# Side-chain preferences of a nanobody against a bacterial four-helix bundle protein

The surface that this nanobody covers on its target, a bacterial four-helix bundle protein, is largely helical, with a short stretch of loop. It combines a hydrophobic patch of leucine and methionine side chains with charged lysine, arginine and glutamate residues.

Target sequence: MKQENVILEKSFAFSVSIVKLHKLLRAERVEREICSQLLKSGTSIGANVEEAIGGSSRKDFIHKLEIAYREARETKYWLRLIHTTEDSMRPMLQETLERCDQLIKILTAILNTSKSSSVST

Starting nanobody sequence: QVQLQESGGGLVQAGGSLRLSCAASEHPIVIYAYGWFRQAPGKEREFVAAIRYVGGSTYYADSVKGRFTISRDNAKRTQYLQMSSLKPEDTAVYYCAARDDPSIPIDSDRLAYWGQGTQVTVSS

Folding the sequences together gives this model.
Amino acid sequence: MKQENVILEKSFAFSVSIVKLHKLLRAERVEREICSQLLKSGTSIGANVEEAIGGSSRKDFIHKLEIAYREARETKYWLRLIHTTEDSMRPMLQETLERCDQLIKILTAILNTSKSSSVST
Amino acid sequence: QVQLQESGGGLVQAGGSLRLSCAASEHPIVIYAYGWFRQAPGKEREFVAAIRYVGGSTYYADSVKGRFTISRDNAKRTQYLQMSSLKPEDTAVYYCAARDDPSIPIDSDRLAYWGQGTQVTVSS
Repeated sequence: MKQENVILEKSFAFSVSIVKLHKLLRAERVEREICSQLLKSGTSIGANVEEAIGGSSRKDFIHKLEIAYREARETKYWLRLIHTTEDSMRPMLQETLERCDQLIKILTAILNTSKSSSVST
Repeated sequence: QVQLQESGGGLVQAGGSLRLSCAASEHPIVIYAYGWFRQAPGKEREFVAAIRYVGGSTYYADSVKGRFTISRDNAKRTQYLQMSSLKPEDTAVYYCAARDDPSIPIDSDRLAYWGQGTQVTVSS
């Protein structure tokens, strides 16, 4: 419950940052297709977290959070790629990467707890 | 909640200098430009200076050109305003600003994030 509120809040804030970052990257003429992939995967994290919390079963909850986790890993890949190829925005991209890693860590913790608690008695 | 924090204001003699600093703590993560505005008693808030995050292009109000220099340190999420040859008419509350939207004009007071302001007083 408390971790669910944290991931919901943080993943939405991250999505807002990704939308703003996408605008800036496009203004700085970063490759269109790379920017599109970042936007799609980066905003999907929070969308899947919303679906997980809105779901009706533990199995559905775990499934949706696993999707969010995979989207966070993909987002990390795109951020690393842009960070490596675009020197002018390195501190901003590094901070965004740190936020993405934070989400990955929170999702991992929630998933580990949820899977452990699913042991039937 | 206050996301930007100014420092360096105070009282100074005409012809003197001051350096203002402004750090953006957690927000905004995405920065298109940093800026400074000022407001004297009974006057509207006016643009002073701005600097682009990428490339470092600078912009100044005509009233401060040649006397003020804006800079930034992107790694520290900090901007600076070096004020020289200060005049009594520079007396105002100085507000730092940051914005994350490239579609808004650089000198617009419609910036996304504001500090609470720091007083600069120039005595004659």

Residues are numbered sequentially along each chain, not by an antibody scheme. All three of the nanobody's complementarity-determining regions (CDRs) meet the target in the starting complex. In CDR1, Val30 lies against target Lys20, Leu21, Leu24 and Met92, and Ile29 against target Glu95 and Arg99. In CDR2, Arg52 forms a salt bridge with target Glu28, Tyr53 engages target Met92, and Val54 rests on target Glu28 and Met89. In CDR3, Asp100 and Asp101 pair with target Lys20 and Lys23 respectively, while Pro102 covers target Lys23 and Ala27. Framework Arg77 adds a salt bridge to target Glu95.

All structures and effects on binding described here are computed rather than measured, and may be mistaken. Each nanobody mutant is compared with its parent, the best design up to that point.

1. Mutating Tyr32 to Phe, Tyr53 to Phe and Asp100 to Asn gives a large predicted loss of binding. In the parent, Tyr32 of CDR1 only grazes target Leu24, whereas Tyr53 hydrogen-bonds to the backbone of target Met92 and Asp100 pairs with target Lys20. Phenylalanine lacks the hydroxyl and asparagine the charge, so both polar interactions are plausibly compromised. The mutant cannot be placed reliably on the target, however, and no single mutation can be blamed.

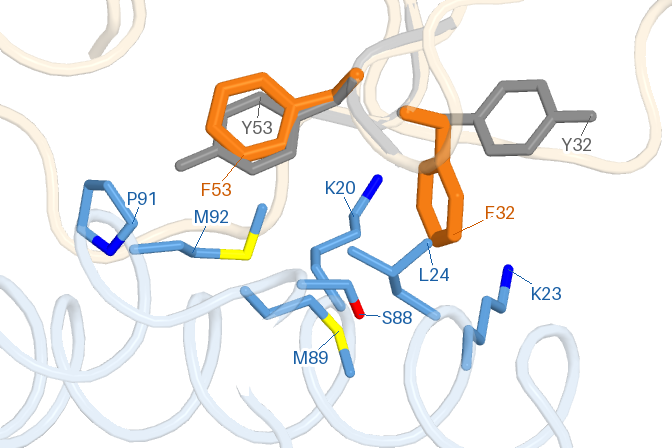
Binder Tyr53 to Phe and Tyr32 to Phe are overlaid on the parent's pose near target Leu24 and Met92, with old side chains gray, new ones orange and target residues blue. The close-ups each come from a single predicted structure, whose polar contacts are dashed; only those that persist from model to model count as bonds in the text.

2. With Ile29 to Leu, Tyr53 to Leu and Val54 to Leu, predicted affinity decreases sharply. The original side chains fit against target Glu95 and Arg99, Met92, and Glu28 and Met89, respectively, but the mutant yields no dependable complex. Leucine keeps these sites hydrophobic, which suggests that shape or the tyrosine's hydrogen bond also matters.

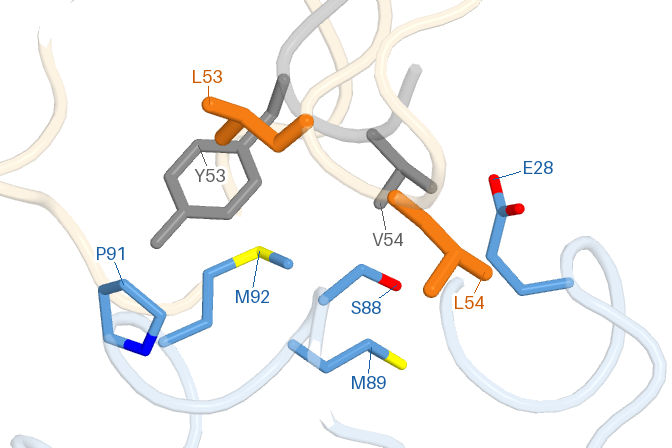
Binder Val54 to Leu and Tyr53 to Leu are shown with target Glu28, Met89 and Met92.

3. The Ile29 to Thr mutant underperforms the parent in silico. At this CDR1 site, isoleucine's packing against target Glu95 and Arg99 gives way to a hydrogen bond with that arginine. In this parent, the polar contact apparently does not repay the lost packing.

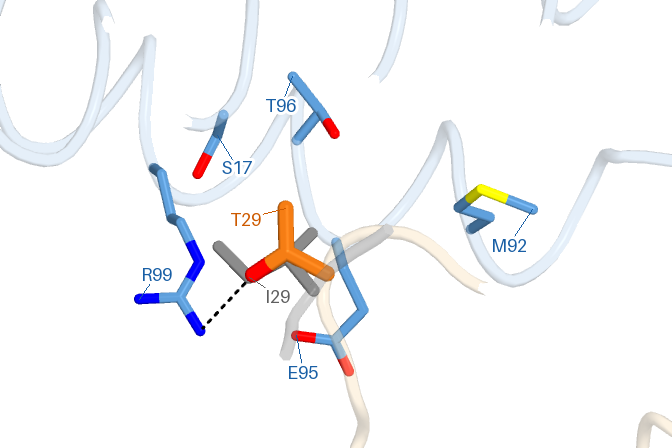
Binder Ile29 to Thr is shown among target Ser17, Glu95 and Arg99.

4. Changing Glu26 to His in CDR1 is predicted to diminish binding. The glutamate brushes target Arg99, while histidine makes no persistent contact. Opposite charges attract even without close packing, so removing the acid may account for the loss. The starting design remains the parent.

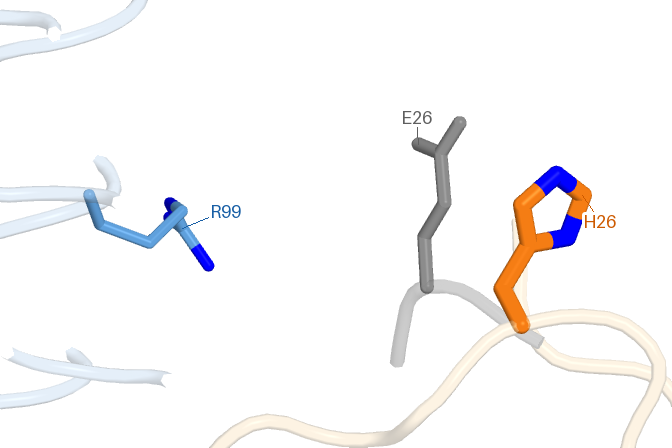
Binder Glu26 to His is shown with target Arg99.

5. Together, Tyr32 to Ser, Val54 to Ala and Ser57 to Lys bring a predicted gain. In CDR1, Ser32 touches target Leu24 as lightly as tyrosine does. In CDR2, Ala54 keeps the contact with target Glu28 but loses that with target Met89, and neither residue at position 57 engages the target steadily. These contacts do not explain the gain, and credit cannot be apportioned. All three mutations are carried forward.

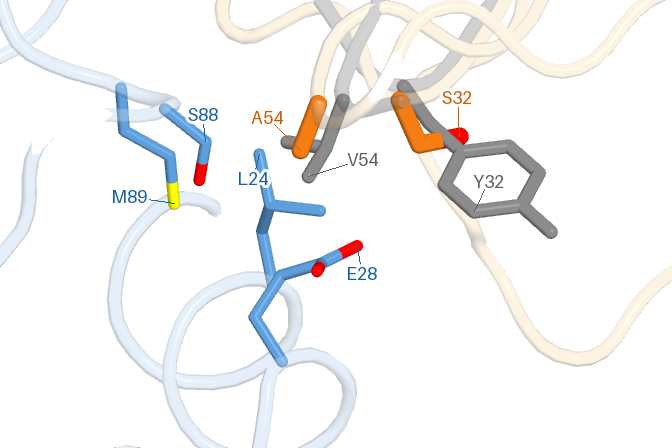
Binder Val54 to Ala and Tyr32 to Ser appear with target Leu24, Glu28 and Met89.

6. Ala54 to Leu greatly decreases predicted affinity. Alanine sits against target Glu28, and with leucine no trustworthy binding position emerges. The likeliest reading is that this part of CDR2 has little room, consistent with the results for leucine in mutant 2 and alanine in mutant 5.

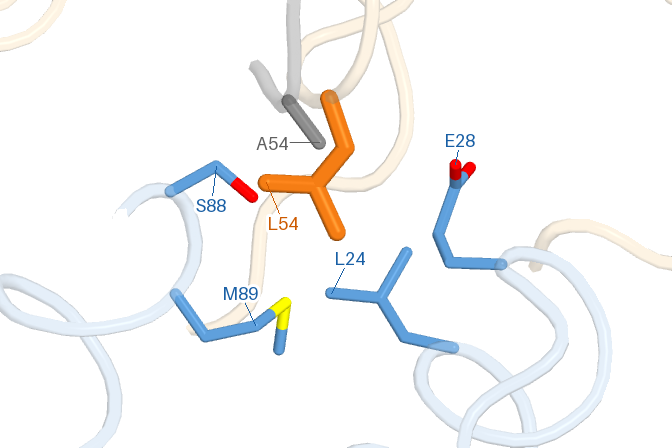
Binder Ala54 to Leu appears beside target Leu24, Glu28, Ser88 and Met89.

7. His27 to Trp leaves predicted binding essentially unchanged. This CDR1 histidine makes only glancing contact with target Glu95, and tryptophan finds no lasting partner, although binder Ile29 gains contact with target Thr96. The position seems peripheral enough to tolerate a large ring. The parent is retained.

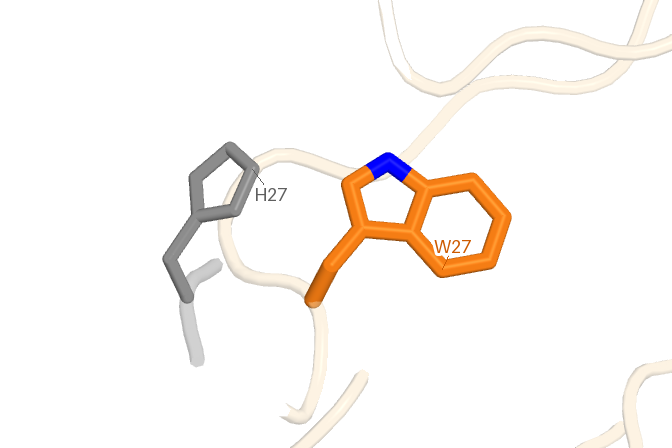
Binder His27 to Trp is shown with the parent overlaid on the mutant's pose and no target residue near enough to draw.

8. The mutant combining Val30 to Ile, Tyr53 to Trp and Ala54 to Gln underperforms by a wide margin in silico. Each mutation enlarges an interface residue: Val30 on the target's hydrophobic patch, Tyr53 on target Met92 and Ala54 on target Glu28. Crowding is a reasonable inference, but without a reliable complex its source cannot be located.

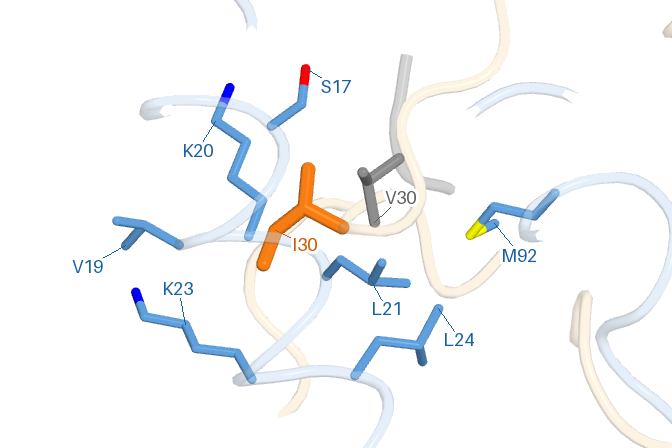
Binder Val30 to Ile is overlaid on the parent's pose among target Lys20, Leu21, Leu24 and Met92.

9. Pro28 to Leu is predicted to boost binding. Proline rests against target Arg99, whereas leucine has no stable contact of its own. Elsewhere, binder Glu26 gains a backbone hydrogen bond to target Arg99, and binder Ser32 and Pro102 settle against target Leu24. Because proline restricts the backbone, its removal may let CDR1 adjust and improve the overall fit. This mutant becomes the parent.

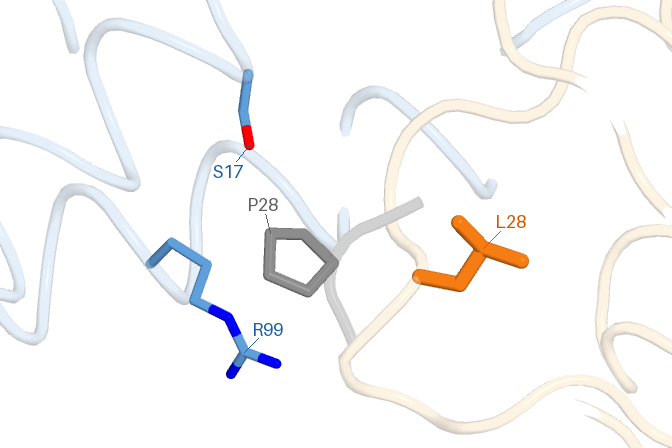
Binder Pro28 to Leu is shown with target Ser17 and Arg99.

10. Pro102 to Met produces a large predicted loss. The compact ring of this CDR3 proline lies across target Lys23, Leu24 and Ala27, and the methionine mutant has no well-defined placement. A long, flexible side chain may sacrifice both the close fit to the helix and the shape of the loop.

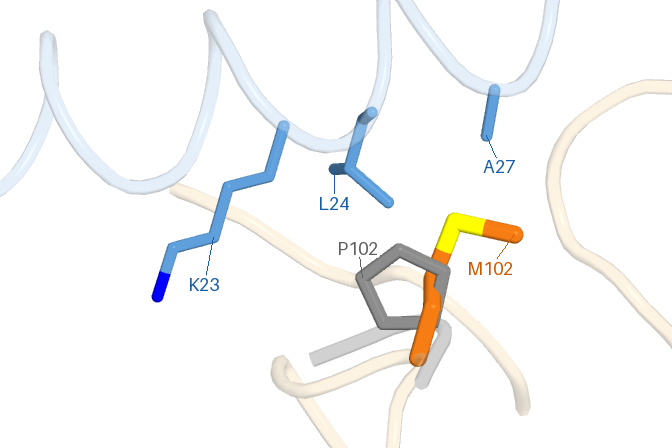
Binder Pro102 to Met appears with target Lys23, Leu24 and Ala27.

11. When Glu26 to Gln, Val30 to Tyr and Pro102 to Phe are combined, predicted affinity decreases steeply. The mutant's contacts cannot be assigned with confidence. Glutamine could in principle preserve the backbone hydrogen bond to target Arg99, but aromatic rings may be too bulky where Val30 meets target Leu21 and Met92 and where Pro102 meets target Leu24 and Ala27. Their separate effects are unresolved.

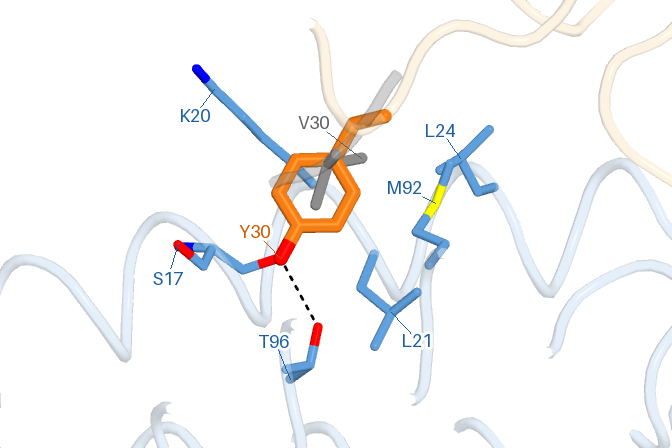
Binder Val30 to Tyr is shown among target Lys20, Leu21, Leu24 and Met92.

12. Asp100 to Gly is predicted to diminish binding severely. The aspartate's packing and salt bridge with target Lys20 disappear, and the nanobody adopts a different pose in which Gly100 skims target Phe61. The acid may therefore help to orient CDR3, although glycine's added flexibility could also contribute.

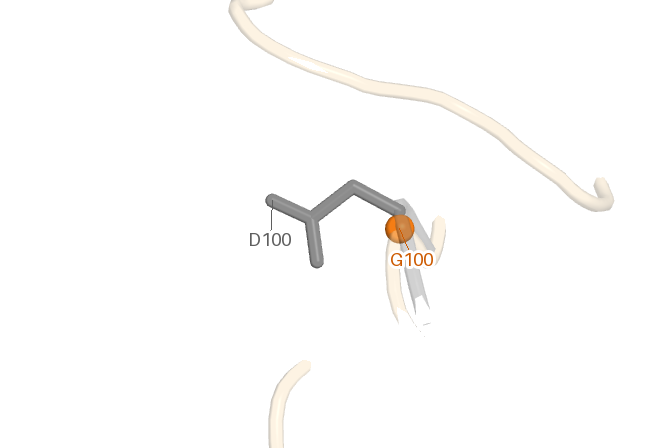
Binder Asp100 to Gly is shown with the parent overlaid on the mutant's pose and no target residue within drawing range.

13. Ile29 to Thr, made in the current parent, increases predicted affinity. Isoleucine here contacts only target Arg99, whereas threonine nestles against both target Ser17 and Arg99. Unlike in mutant 3, there is no packing on target Glu95 to forfeit. The intervening mutations, perhaps the adjacent Leu28, appear to have changed what suits this site. Thr29 is carried forward.

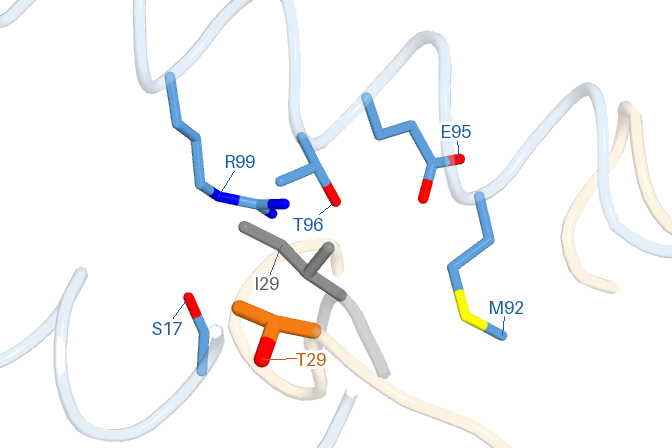
Binder Ile29 to Thr appears with target Ser17, Glu95 and Arg99.

14. Glu26 to His, also revisited, is now about neutral for predicted binding. Histidine preserves the backbone hydrogen bond to target Arg99, although binder Arg77 loses its packing against target Glu95. A main-chain interaction depends little on side-chain identity, which may explain the contrast with mutant 4. The parent keeps Glu26.

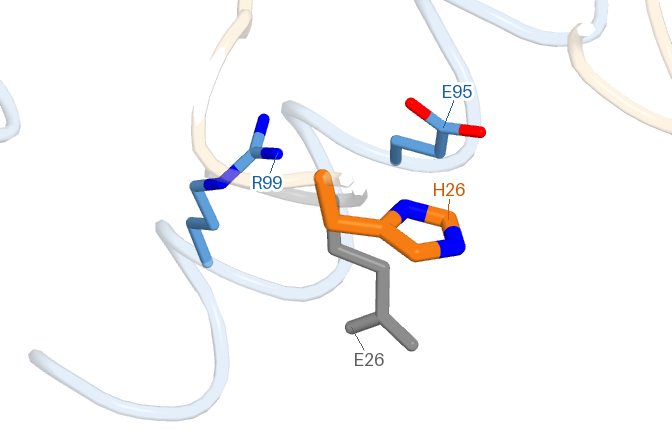
Binder Glu26 to His appears with target Glu95 and Arg99.

15. The single Tyr53 to Leu mutant strongly underperforms in silico. Leucine still touches target Met92, but its side chain cannot hydrogen-bond to that residue's backbone. Binder Glu26, Thr29 and Val30 also lose contacts with target Arg99, Ser17 and Met92, respectively. New contacts from binder His27 to target Glu95, Val30 to target Ser17 and Arg77 to target Glu98 do not compensate. The tyrosine thus seems to hold the wider interface in register.

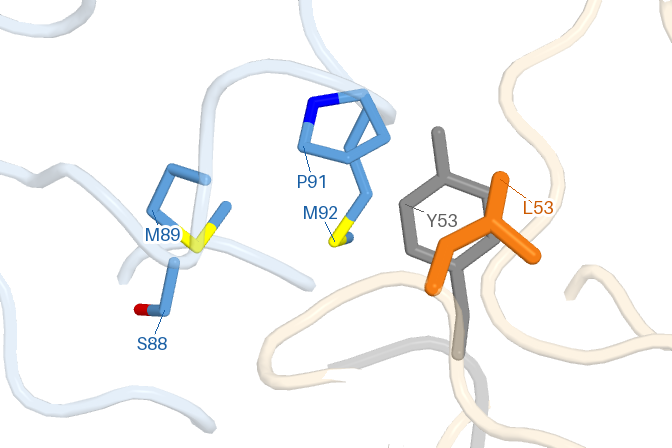
Binder Tyr53 to Leu is shown beside target Ser88, Met89, Pro91 and Met92.

16. Pro102 to Asp, Ser103 to Trp and Tyr113 to Asp, all in CDR3, cause a large predicted loss. In the parent, Pro102 covers target Lys23, Leu24 and Ala27, Ser103 just reaches target Lys23, and Tyr113 hydrogen-bonds to target Lys20. No credible complex emerges for the mutant. Charge on a nonpolar surface, extra bulk or a lost hydrogen bond could each be responsible, and the parent stands.

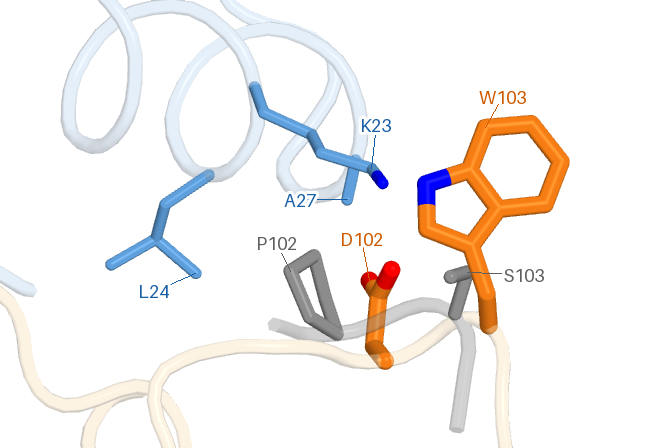
Binder Pro102 to Asp and Ser103 to Trp are overlaid on the parent's pose near target Lys23, Leu24 and Ala27.

The best design overall is mutant 13, which far outperforms the starting nanobody in silico and has a confidently predicted interface. It carries Pro28 to Leu, Ile29 to Thr, Tyr32 to Ser, Val54 to Ala and Ser57 to Lys.

Final nanobody sequence: QVQLQESGGGLVQAGGSLRLSCAASEHLTVISAYGWFRQAPGKEREFVAAIRYAGGKTYYADSVKGRFTISRDNAKRTQYLQMSSLKPEDTAVYYCAARDDPSIPIDSDRLAYWGQGTQVTVSS

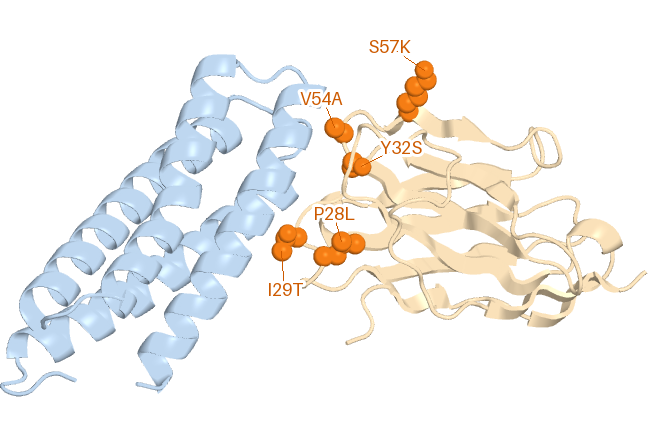
The whole final complex is shown with the target pale blue, the binder pale orange and side chains that differ from the start as orange spheres.

Against this target, the predictions favor compact nonpolar side chains on the hydrophobic patch, supported by specific polar contacts. Binder Val30 fits against target Lys20, Leu21, Leu24 and Met92, and binder Pro102 against target Lys23, Leu24 and Ala27. Binder position 53 is best served by tyrosine, which offers target Met92 both packing and a hydrogen bond to its backbone, and position 54 by a small residue such as alanine. Binder Asp100, Asp101 and Arg77 complement the charges of target Lys20, Lys23 and Glu95, while binder Tyr113 adds a hydrogen bond to target Lys20. Single mutations support the preferences at positions 53, 54, 100 and 102; the others rest on modelled contacts or combined mutations.

Near target Arg99, the predictions favor a CDR1 with leucine rather than proline at position 28 and a backbone hydrogen bond from position 26. Threonine at position 29 is favored only with the other retained mutations in place, so a substitution can deserve a second test once its surroundings change. The changes to avoid are added bulk at binder positions 54 and 102, and probably 30, along with removal of the tyrosine at 53 or the acid at 100.